User: The target is ribosomal-protein-alanine N-acetyltransferase from Rhizobiaceae.

Target sequence: MTTIRYAHSEDVPALAEVGMRAWEQAVTGVADLNALRDNARTAFLQFLSANWVKVIVAEDGGRIAGWAAREKLDEEITDLWVDPALQRRGIGTALLAAIEDEMRRSNVETADLQTHARNAPALAFFRNRGYSVNWLSVAYSPKLDRDVESVGLRRQLIEDQPIGYGPGGF

Starting minibinder: GRRINGLNIEGIEIRSAEEFEEYLLIRARQKPDSRLTTMEVVRRLARAVKENFPEFAGEPPRIYPDGDLFTVIALRRR

Structure prediction before any mutation:
Amino acid sequence: MTTIRYAHSEDVPALAEVGMRAWEQAVTGVADLNALRDNARTAFLQFLSANWVKVIVAEDGGRIAGWAAREKLDEEITDLWVDPALQRRGIGTALLAAIEDEMRRSNVETADLQTHARNAPALAFFRNRGYSVNWLSVAYSPKLDRDVESVGLRRQLIEDQPIGYGPGGF
Amino acid sequence: GRRINGLNIEGIEIRSAEEFEEYLLIRARQKPDSRLTTMEVVRRLARAVKENFPEFAGEPPRIYPDGDLFTVIALRRR
């Protein structure tokens, strides 16, 4: 059974490890991991240590199974990480629903995020949940010695209504 | 915005290009007889920004596709 809660400061090491495992699976076959692993771990720990109060956690069977966050508490979902060992149990769906509900309660009208254009599982996951392509970008990465292609995805969280002036449109 | 002329990209029609104080705005269309994929169009547009407008190439431009139309927004580097 998946339970959603906010993070505690004591969760930071476990959240970072889940993030690392999910990140490693997501970039497998896309980039050489050994050169990037220590930097990624440092980035997770720095973000989580500074921002754990903004983090939504999914627990399954009393263990941390995933987490999501918005660094600026705006329309950009900056993190959605699910432990690979616990995938396909609806954890990502539950986290996404929870962070979207938080956004709706804060009157945030759209949810935006980005991922690598070559991350087909992430693209399929978000597309099935109402996200569509908003923008594309490409830049050469000297570190990876390749072009990095990014996709911005967007979902409308609060349905827009046409502005009306009452019956008859005056 | 200052209108920019003479931008030529193979396979792509430049409908307008305009420089503003903080960003560059290009509206482009994939030519009907090109065999370019969407990402090939995106790559050519991004390269053109980098090569022709280095002051707007501090970050990769965001390119918004809509059918055969592409809107490019590139921010001035800080």
């Amino acid at each position: 059974m998946t339970t959603i809660r906010y993070a505690h400061s004591e969760d930071v090491p476990a959240l970072a490890e889940v993030g690392m495992r999910a990140w490693e699976q997501a970039v497998t076959g896309v980039a050489d991991l050994n050169a990037l692993r220590d930097n990624a771990r440092t980035a997770f720990l720095q973000f989580l240590s500074a921002n754990w109060v903004k983090v939504i956690v999914a627990e399954d069977g009393g263990r941390i199974a995933g987490w999501a966050a918005r660094e600026k508490l705006d329309e950009e979902i900056t993190d959605l990480w699910v432990d690979p060992a616990l995938q396909r149990r609806g954890i990502g769906t539950a986290l996404l629903a929870a962070i979207e509900d938080e956004m709706r309660r804060s009157n945030v009208e759209t949810a935006d995020l980005q991922t690598h254009a070559r991350n087909a599982p992430a693209l399929a996951f978000f597309r099935n949940r109402g996200y569509s392509v908003n923008w594309l970008s490409v830049a050469y990465s000297p570190k990876l010695d390749r072009d990095v292609e990014s996709v911005g995805l967007r979902r409308q969280l609060i349905e827009d209504q046409p502005i009306g002036y009452g019956p008859g449109g005056f | 915005g200052r209108r920019i002329n003479g931008l030529n990209i193979e396979g792509i029609e430049i409908r307008s290009a305009e420089e503003f104080e903080e960003y560059l705005l290009i509206r482009a269309r994939q030519k009907p007889d090109s065999r370019l994929t969407t990402m090939e169009v995106v790559r050519r547009l991004a390269r053109a920004v980098k090569e022709n407008f280095p002051e707007f190439a501090g970050e990769p431009p965001r390119i918004y596709p809509d059918g055969d139309l592409f809107t490019v927004i590139a921010l001035r580097r800080r």

Reply: All structures and mutation effects here are inferred from computer predictions, not measured.

User: The first step makes p.Glu55Ala and p.Ile63Val in the binder. Loop residue Glu55 has no steady target contact, while strand residue Ile63 hydrogen-bonds with target Leu136, backbone to backbone. Does the variant lose or gain affinity?

Reply: Neither gain nor loss is predicted, so the starting design remains the reference, the best so far. Val63 keeps the hydrogen bond, which needs no particular side chain, and Ala55 stays off the target.

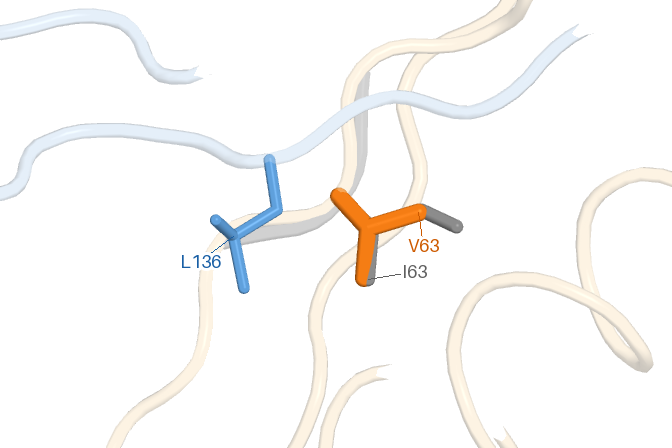
The p.Ile63Val site beside target Leu136, with the old side chain gray, the new one orange and the target blue. Here and below, any dashes link polar atoms that lie close in one sampled model; a bond that most other predictions lack is treated as absent in the text.

User: Binder Pro60, in a loop, rests against target Ala139, and strand residue Arg62 against target Trp135. Do p.Pro60Thr and p.Arg62Phe weaken or strengthen the association?

Reply: They weaken it greatly in the prediction, and the reference stands. No reliable bound arrangement emerges, so contacts cannot show which mutation is responsible.

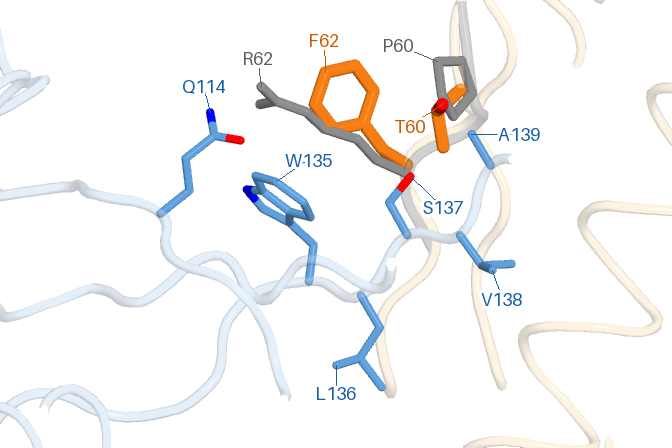
Mutations p.Arg62Phe and p.Pro60Thr, overlaid on the reference pose near target Trp135 and Ala139.

User: On the binder's helix, Met39 touches target Glu149, Arg43 meets target Val138 and forms salt bridges with Asp147 and Glu149, and Ala46 grazes Val138. Binder strand residue Pro65 contacts target Leu136. Are p.Met39Lys, p.Arg43Thr, p.Ala46Arg and p.Pro65Tyr likely to make the binder stickier?

Reply: No, it is predicted to be far less sticky, and none is kept. Its placement is uncertain, but threonine cannot form arginine's salt bridges, which may contribute.

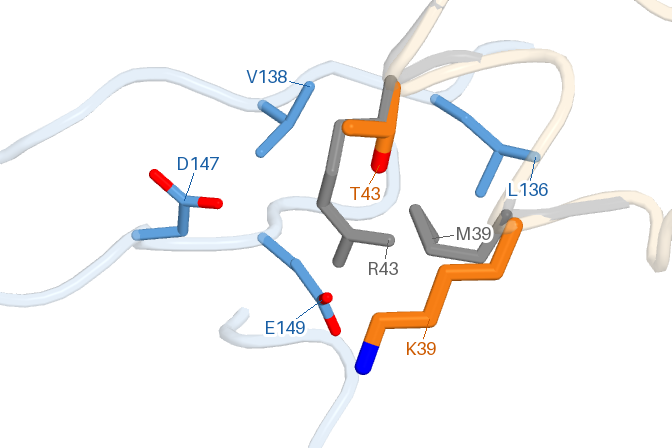
Mutations p.Arg43Thr and p.Met39Lys, overlaid on the reference pose near target Asp147 and Glu149.

User: Binder helix residue Val42 touches target Leu136, while binder Arg62, Ile63 and Tyr64 run along target Asn134 to Leu136. If the reference acquires p.Val42Arg, p.Arg62Met, p.Ile63Glu and p.Tyr64Phe, which way does binding move?

Reply: Sharply downward, by prediction, so the reference holds. There is no dependable complex to inspect, though placing charges near hydrophobic Leu136 is plausibly costly.

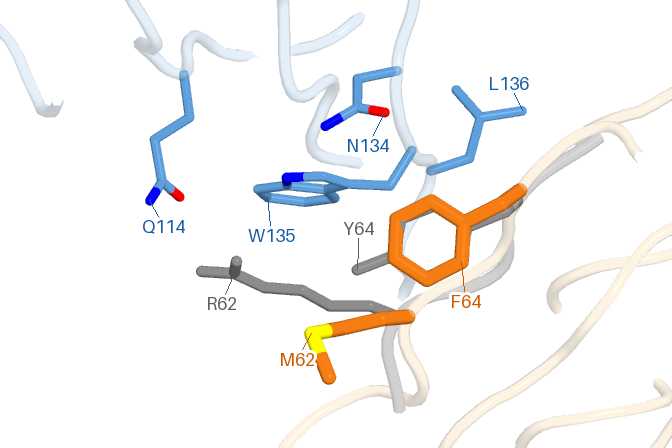
Mutations p.Tyr64Phe and p.Arg62Met, overlaid on the reference pose near target Asn134 and Trp135.

User: Take p.Met39Arg, p.Arg43Ile, p.Arg62Gln and p.Ile63Ala. The old helix residues contact target Val138, Asp147 and Glu149, and the old strand residues target Trp135 and Leu136. Describe how this variant binds.

Reply: It is predicted to bind much more weakly than the reference and is dropped. With no trustworthy pose, one can only infer that arginine at 39 does not make up for the other changes.

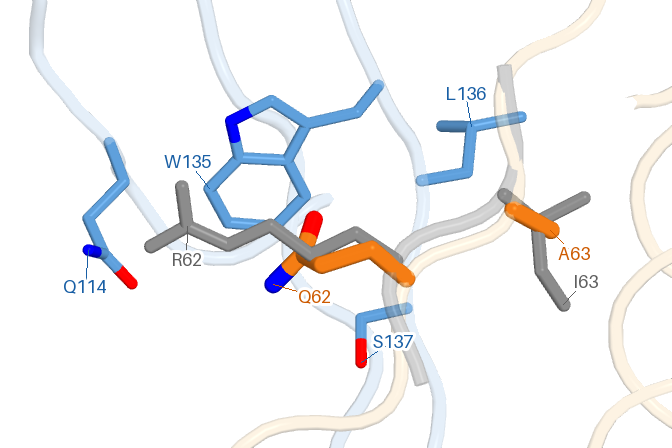
Mutations p.Arg62Gln and p.Ile63Ala, overlaid on the reference pose near target Trp135 and Leu136.

User: Binder Arg43 pairs with the two target acids, while Pro60, Ile63 and Tyr64 lie along target Asn134 to Ala139. Is affinity lost or gained with p.Arg43Ala, p.Pro60Lys, p.Ile63Ala and p.Tyr64Glu?

Reply: Much of the predicted affinity is lost, leaving the reference unchanged. The binder cannot be placed reliably. Removing both the salt bridges and the aromatic ring beside target Trp135 may be why.

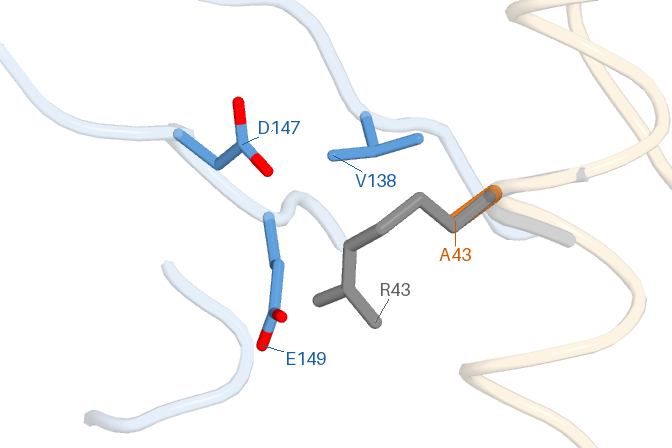
Mutation p.Arg43Ala, overlaid on the reference pose near target Val138, Asp147 and Glu149.

User: In the binder's helix, Met39 touches target Glu149 and Glu40 has no lasting contact. Do p.Met39Phe and p.Glu40Asp weaken or strengthen the association?

Reply: They strengthen the modelled association, and this variant becomes the reference. Phe39 reaches target Ala117, Leu136 and Val138 as well as Glu149, and binder Val42 gains contact with Val138. Asp40 remains off the target. The ring covering a largely hydrophobic patch is the likely reason, although neither mutation is tested alone.

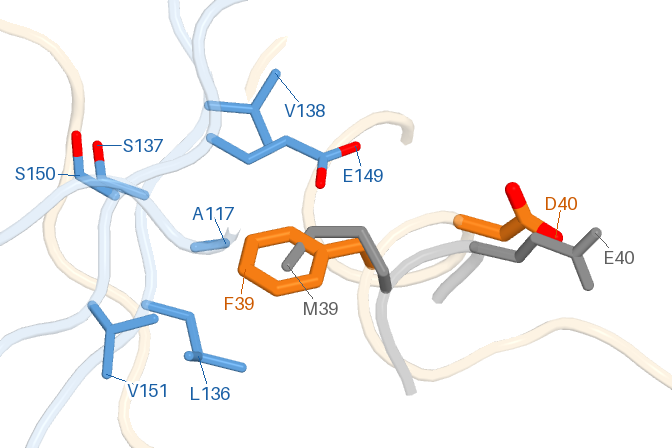
Mutations p.Met39Phe and p.Glu40Asp with target Ala117, Leu136, Val138 and Glu149.

User: Binder Arg62 lies against target Trp135, and Tyr64 against Asn134 and Trp135. Are p.Arg62Pro and p.Tyr64Phe likely to make the binder stickier?

Reply: No, it is expected to be less sticky, so neither carries forward. Both new residues keep those contacts, but binder Pro61 loses its backbone hydrogen bond to target Ser137. Proline restricts the backbone and may distort the strand.

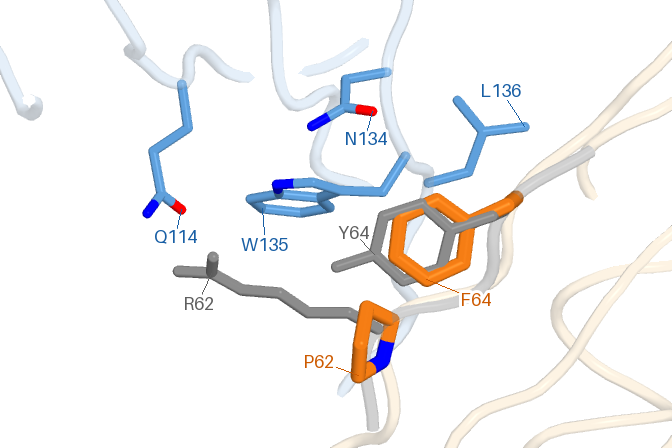
Mutations p.Tyr64Phe and p.Arg62Pro with target Asn134 and Trp135.

User: Binder Arg43 touches target Val138 and bridges to Asp147 and Glu149, while Ile63 bonds to the backbone of target Leu136. Where would binding move with p.Arg43Tyr and p.Ile63Phe?

Reply: Downward, the prediction says, and the reference stays. Tyr43 touches all three of arginine's partners and hydrogen-bonds to Glu149, while Phe63 keeps the backbone bond and adds packing against Leu136. However, the salt bridges vanish, binder Phe39 loses target Val138, and binder Val42 loses target Ser137. The added bulk probably cannot repay those losses.

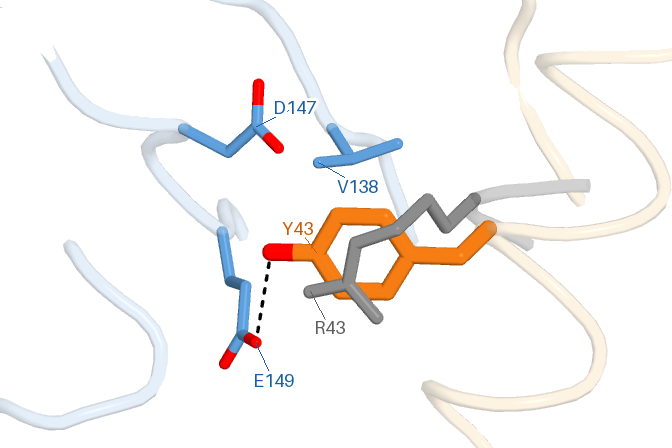
Mutation p.Arg43Tyr with target Val138, Asp147 and Glu149.

User: Binder Phe39 covers the target's hydrophobic patch, and Arg43 pairs with the adjoining acids. Describe binding with p.Phe39Asp and p.Arg43Ser.

Reply: Computed binding is far weaker than for the reference, which is retained. No credible pose results. Aspartate likely suits neither the nonpolar patch nor the negative charge of target Glu149, and serine cannot form salt bridges.

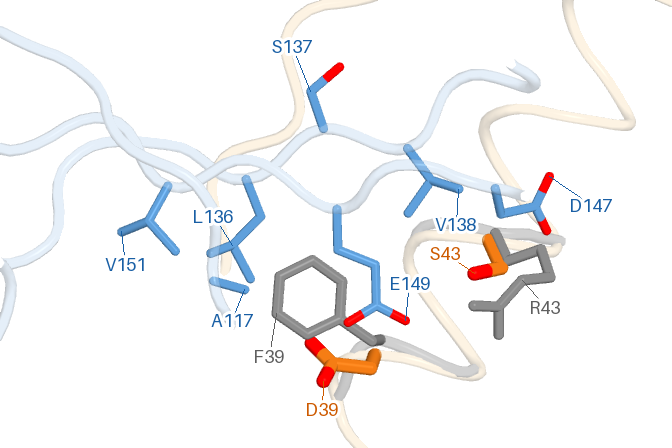
Mutations p.Phe39Asp and p.Arg43Ser, overlaid on the reference pose near target Leu136, Asp147 and Glu149.

User: Binder Arg62 sits against target Trp135, and Ile63 pairs with target Leu136. Does a variant with p.Arg62Glu and p.Ile63Phe lose or gain affinity?

Reply: It loses a great deal of predicted affinity and is set aside. Glu62 leaves Trp135 and only brushes Leu136. Phe63 again bonds to and leans on Leu136, and binder Val42 again loses target Ser137. Glutamate is probably a poorer partner than arginine for tryptophan's electron-rich ring, though Phe63 may share the blame.

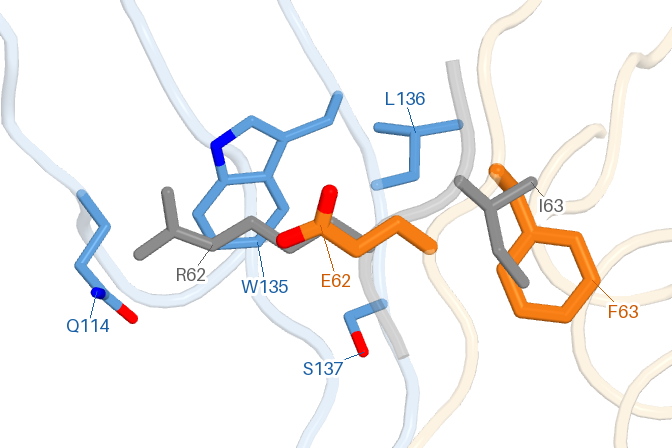
Mutations p.Ile63Phe and p.Arg62Glu with target Trp135 and Leu136.

User: Binder loop residue Glu10 has no steady contact, helix residue Thr38 grazes target Leu136, Pro60 touches target Ala139, and Ile63 bonds to Leu136. Are p.Glu10Pro, p.Thr38Ala, p.Pro60Ala and p.Ile63Val likely to make the binder stickier?

Reply: Yes, it is predicted to be stickier, and all four enter the reference. The new residues have the same contacts as the old, leaving the gain unexplained. Val63 also appears in the neutral first step, hinting that the benefit involves the others.

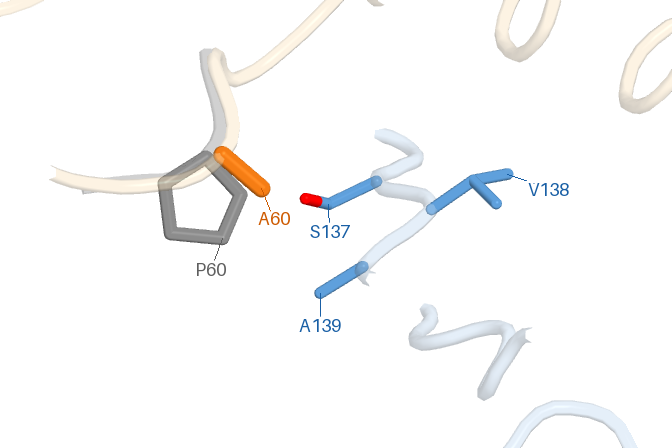
Mutation p.Pro60Ala with target Ser137, Val138 and Ala139.

User: Binder Phe39 now touches target Val151 besides its earlier partners. Val42 contacts target Leu136 to Val138, Arg43 holds its salt bridges, and loop residue Pro61 bonds to target Ser137. Which way would binding move with p.Phe39Trp, p.Val42Phe, p.Arg43Ile and p.Pro61Thr?

Reply: Steeply downward in the prediction, so the reference is kept. The bound arrangement is unresolved. Two larger side chains may crowd the helix face just as its salt bridges disappear.

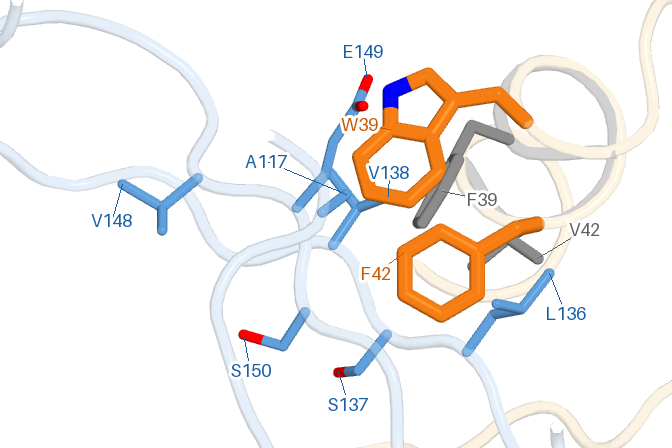
Mutations p.Phe39Trp and p.Val42Phe, overlaid on the reference pose near target Leu136, Val138 and Glu149.

User: Binder Ala46 skims target Val138, and Leu75, on another strand, has no steady target contact. Do p.Ala46Thr and p.Leu75Pro weaken or strengthen the association?

Reply: They strengthen the predicted association, and both join the reference. Thr46 still only skims Val138 and Pro75 stays off the target, so the contacts offer no explanation.

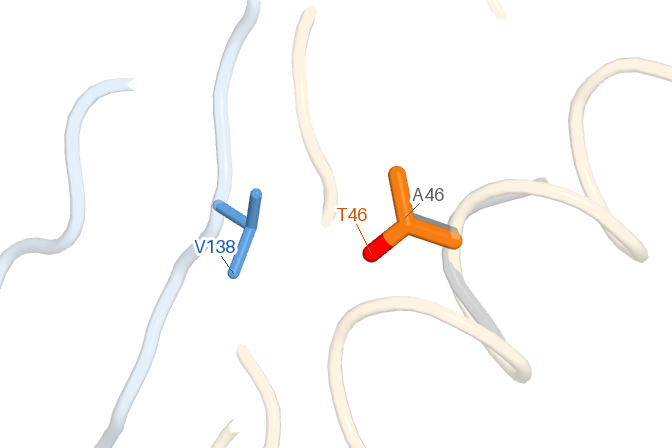
Mutation p.Ala46Thr with target Val138.

User: Binder Ala38 lightly touches target Leu136, and Phe39 contacts target Ala117, Leu136, Val138, Glu149 and Val151. Describe binding with p.Ala38Glu and p.Phe39Asn.

Reply: It is expected to be much weaker than for the reference, and neither mutation is adopted. No reliable pose appears even with Arg43 intact, suggesting that polar side chains suit this hydrophobic patch poorly.

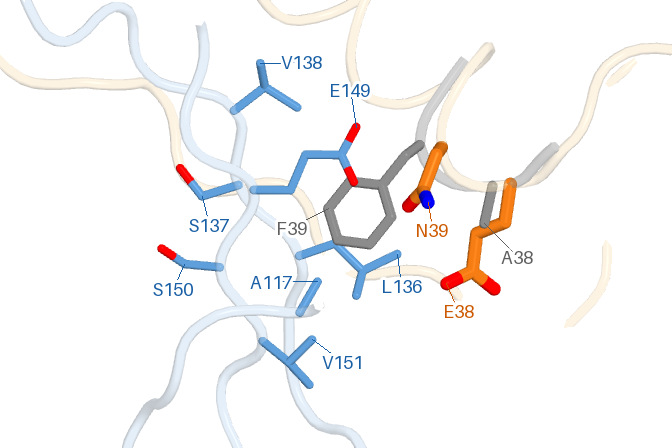
Mutations p.Phe39Asn and p.Ala38Glu, overlaid on the reference pose near target Ala117, Leu136 and Val151.

User: Which design is best overall?

Reply: The current reference: GRRINGLNIPGIEIRSAEEFEEYLLIRARQKPDSRLTAFDVVRRLTRAVKENFPEFAGEAPRVYPDGDLFTVIAPRRR

It carries p.Glu10Pro, p.Thr38Ala, p.Met39Phe, p.Glu40Asp, p.Ala46Thr, p.Pro60Ala, p.Ile63Val and p.Leu75Pro. Its predicted binding is far better than the starting design's, and its interface is modelled with confidence.

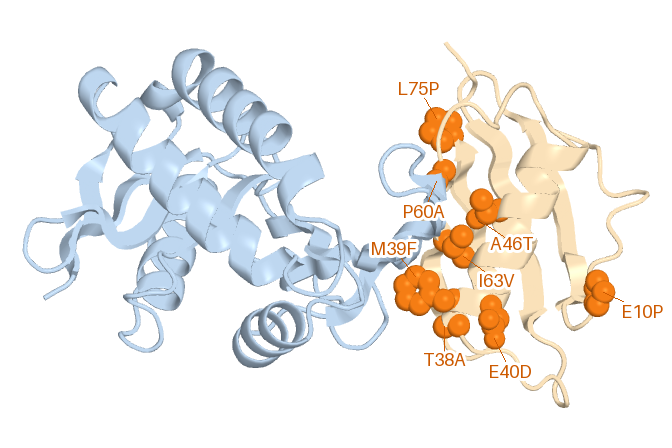
The whole final complex, with the target pale blue, the binder pale orange and side chains that differ from the start as orange spheres.

User: What does this target want from a binder?

Reply: The predictions favor a binder that pairs with the target strand from Asn134 to Ala139 and lays a helix over the neighboring side chains. Every step combines mutations, so individual preferences are inferences.

On the helix, they favor phenylalanine at 39 for the hydrophobic patch, compact valine at 42 against target Leu136 to Val138, and arginine at 43 for target Asp147 and Glu149.

Along the binder's loop and strand, they favor backbone hydrogen bonds from Pro61 to target Ser137 and from valine or isoleucine at 63 to target Leu136. Around these, Arg62 and aromatic Tyr64 meet target Trp135, Pro65 meets Leu136, and alanine or proline at 60 meets target Ala139.

They disfavor variants that put polar or charged residues at 39, replace Arg43 or Arg62, or add bulk or charge at 42 or 63.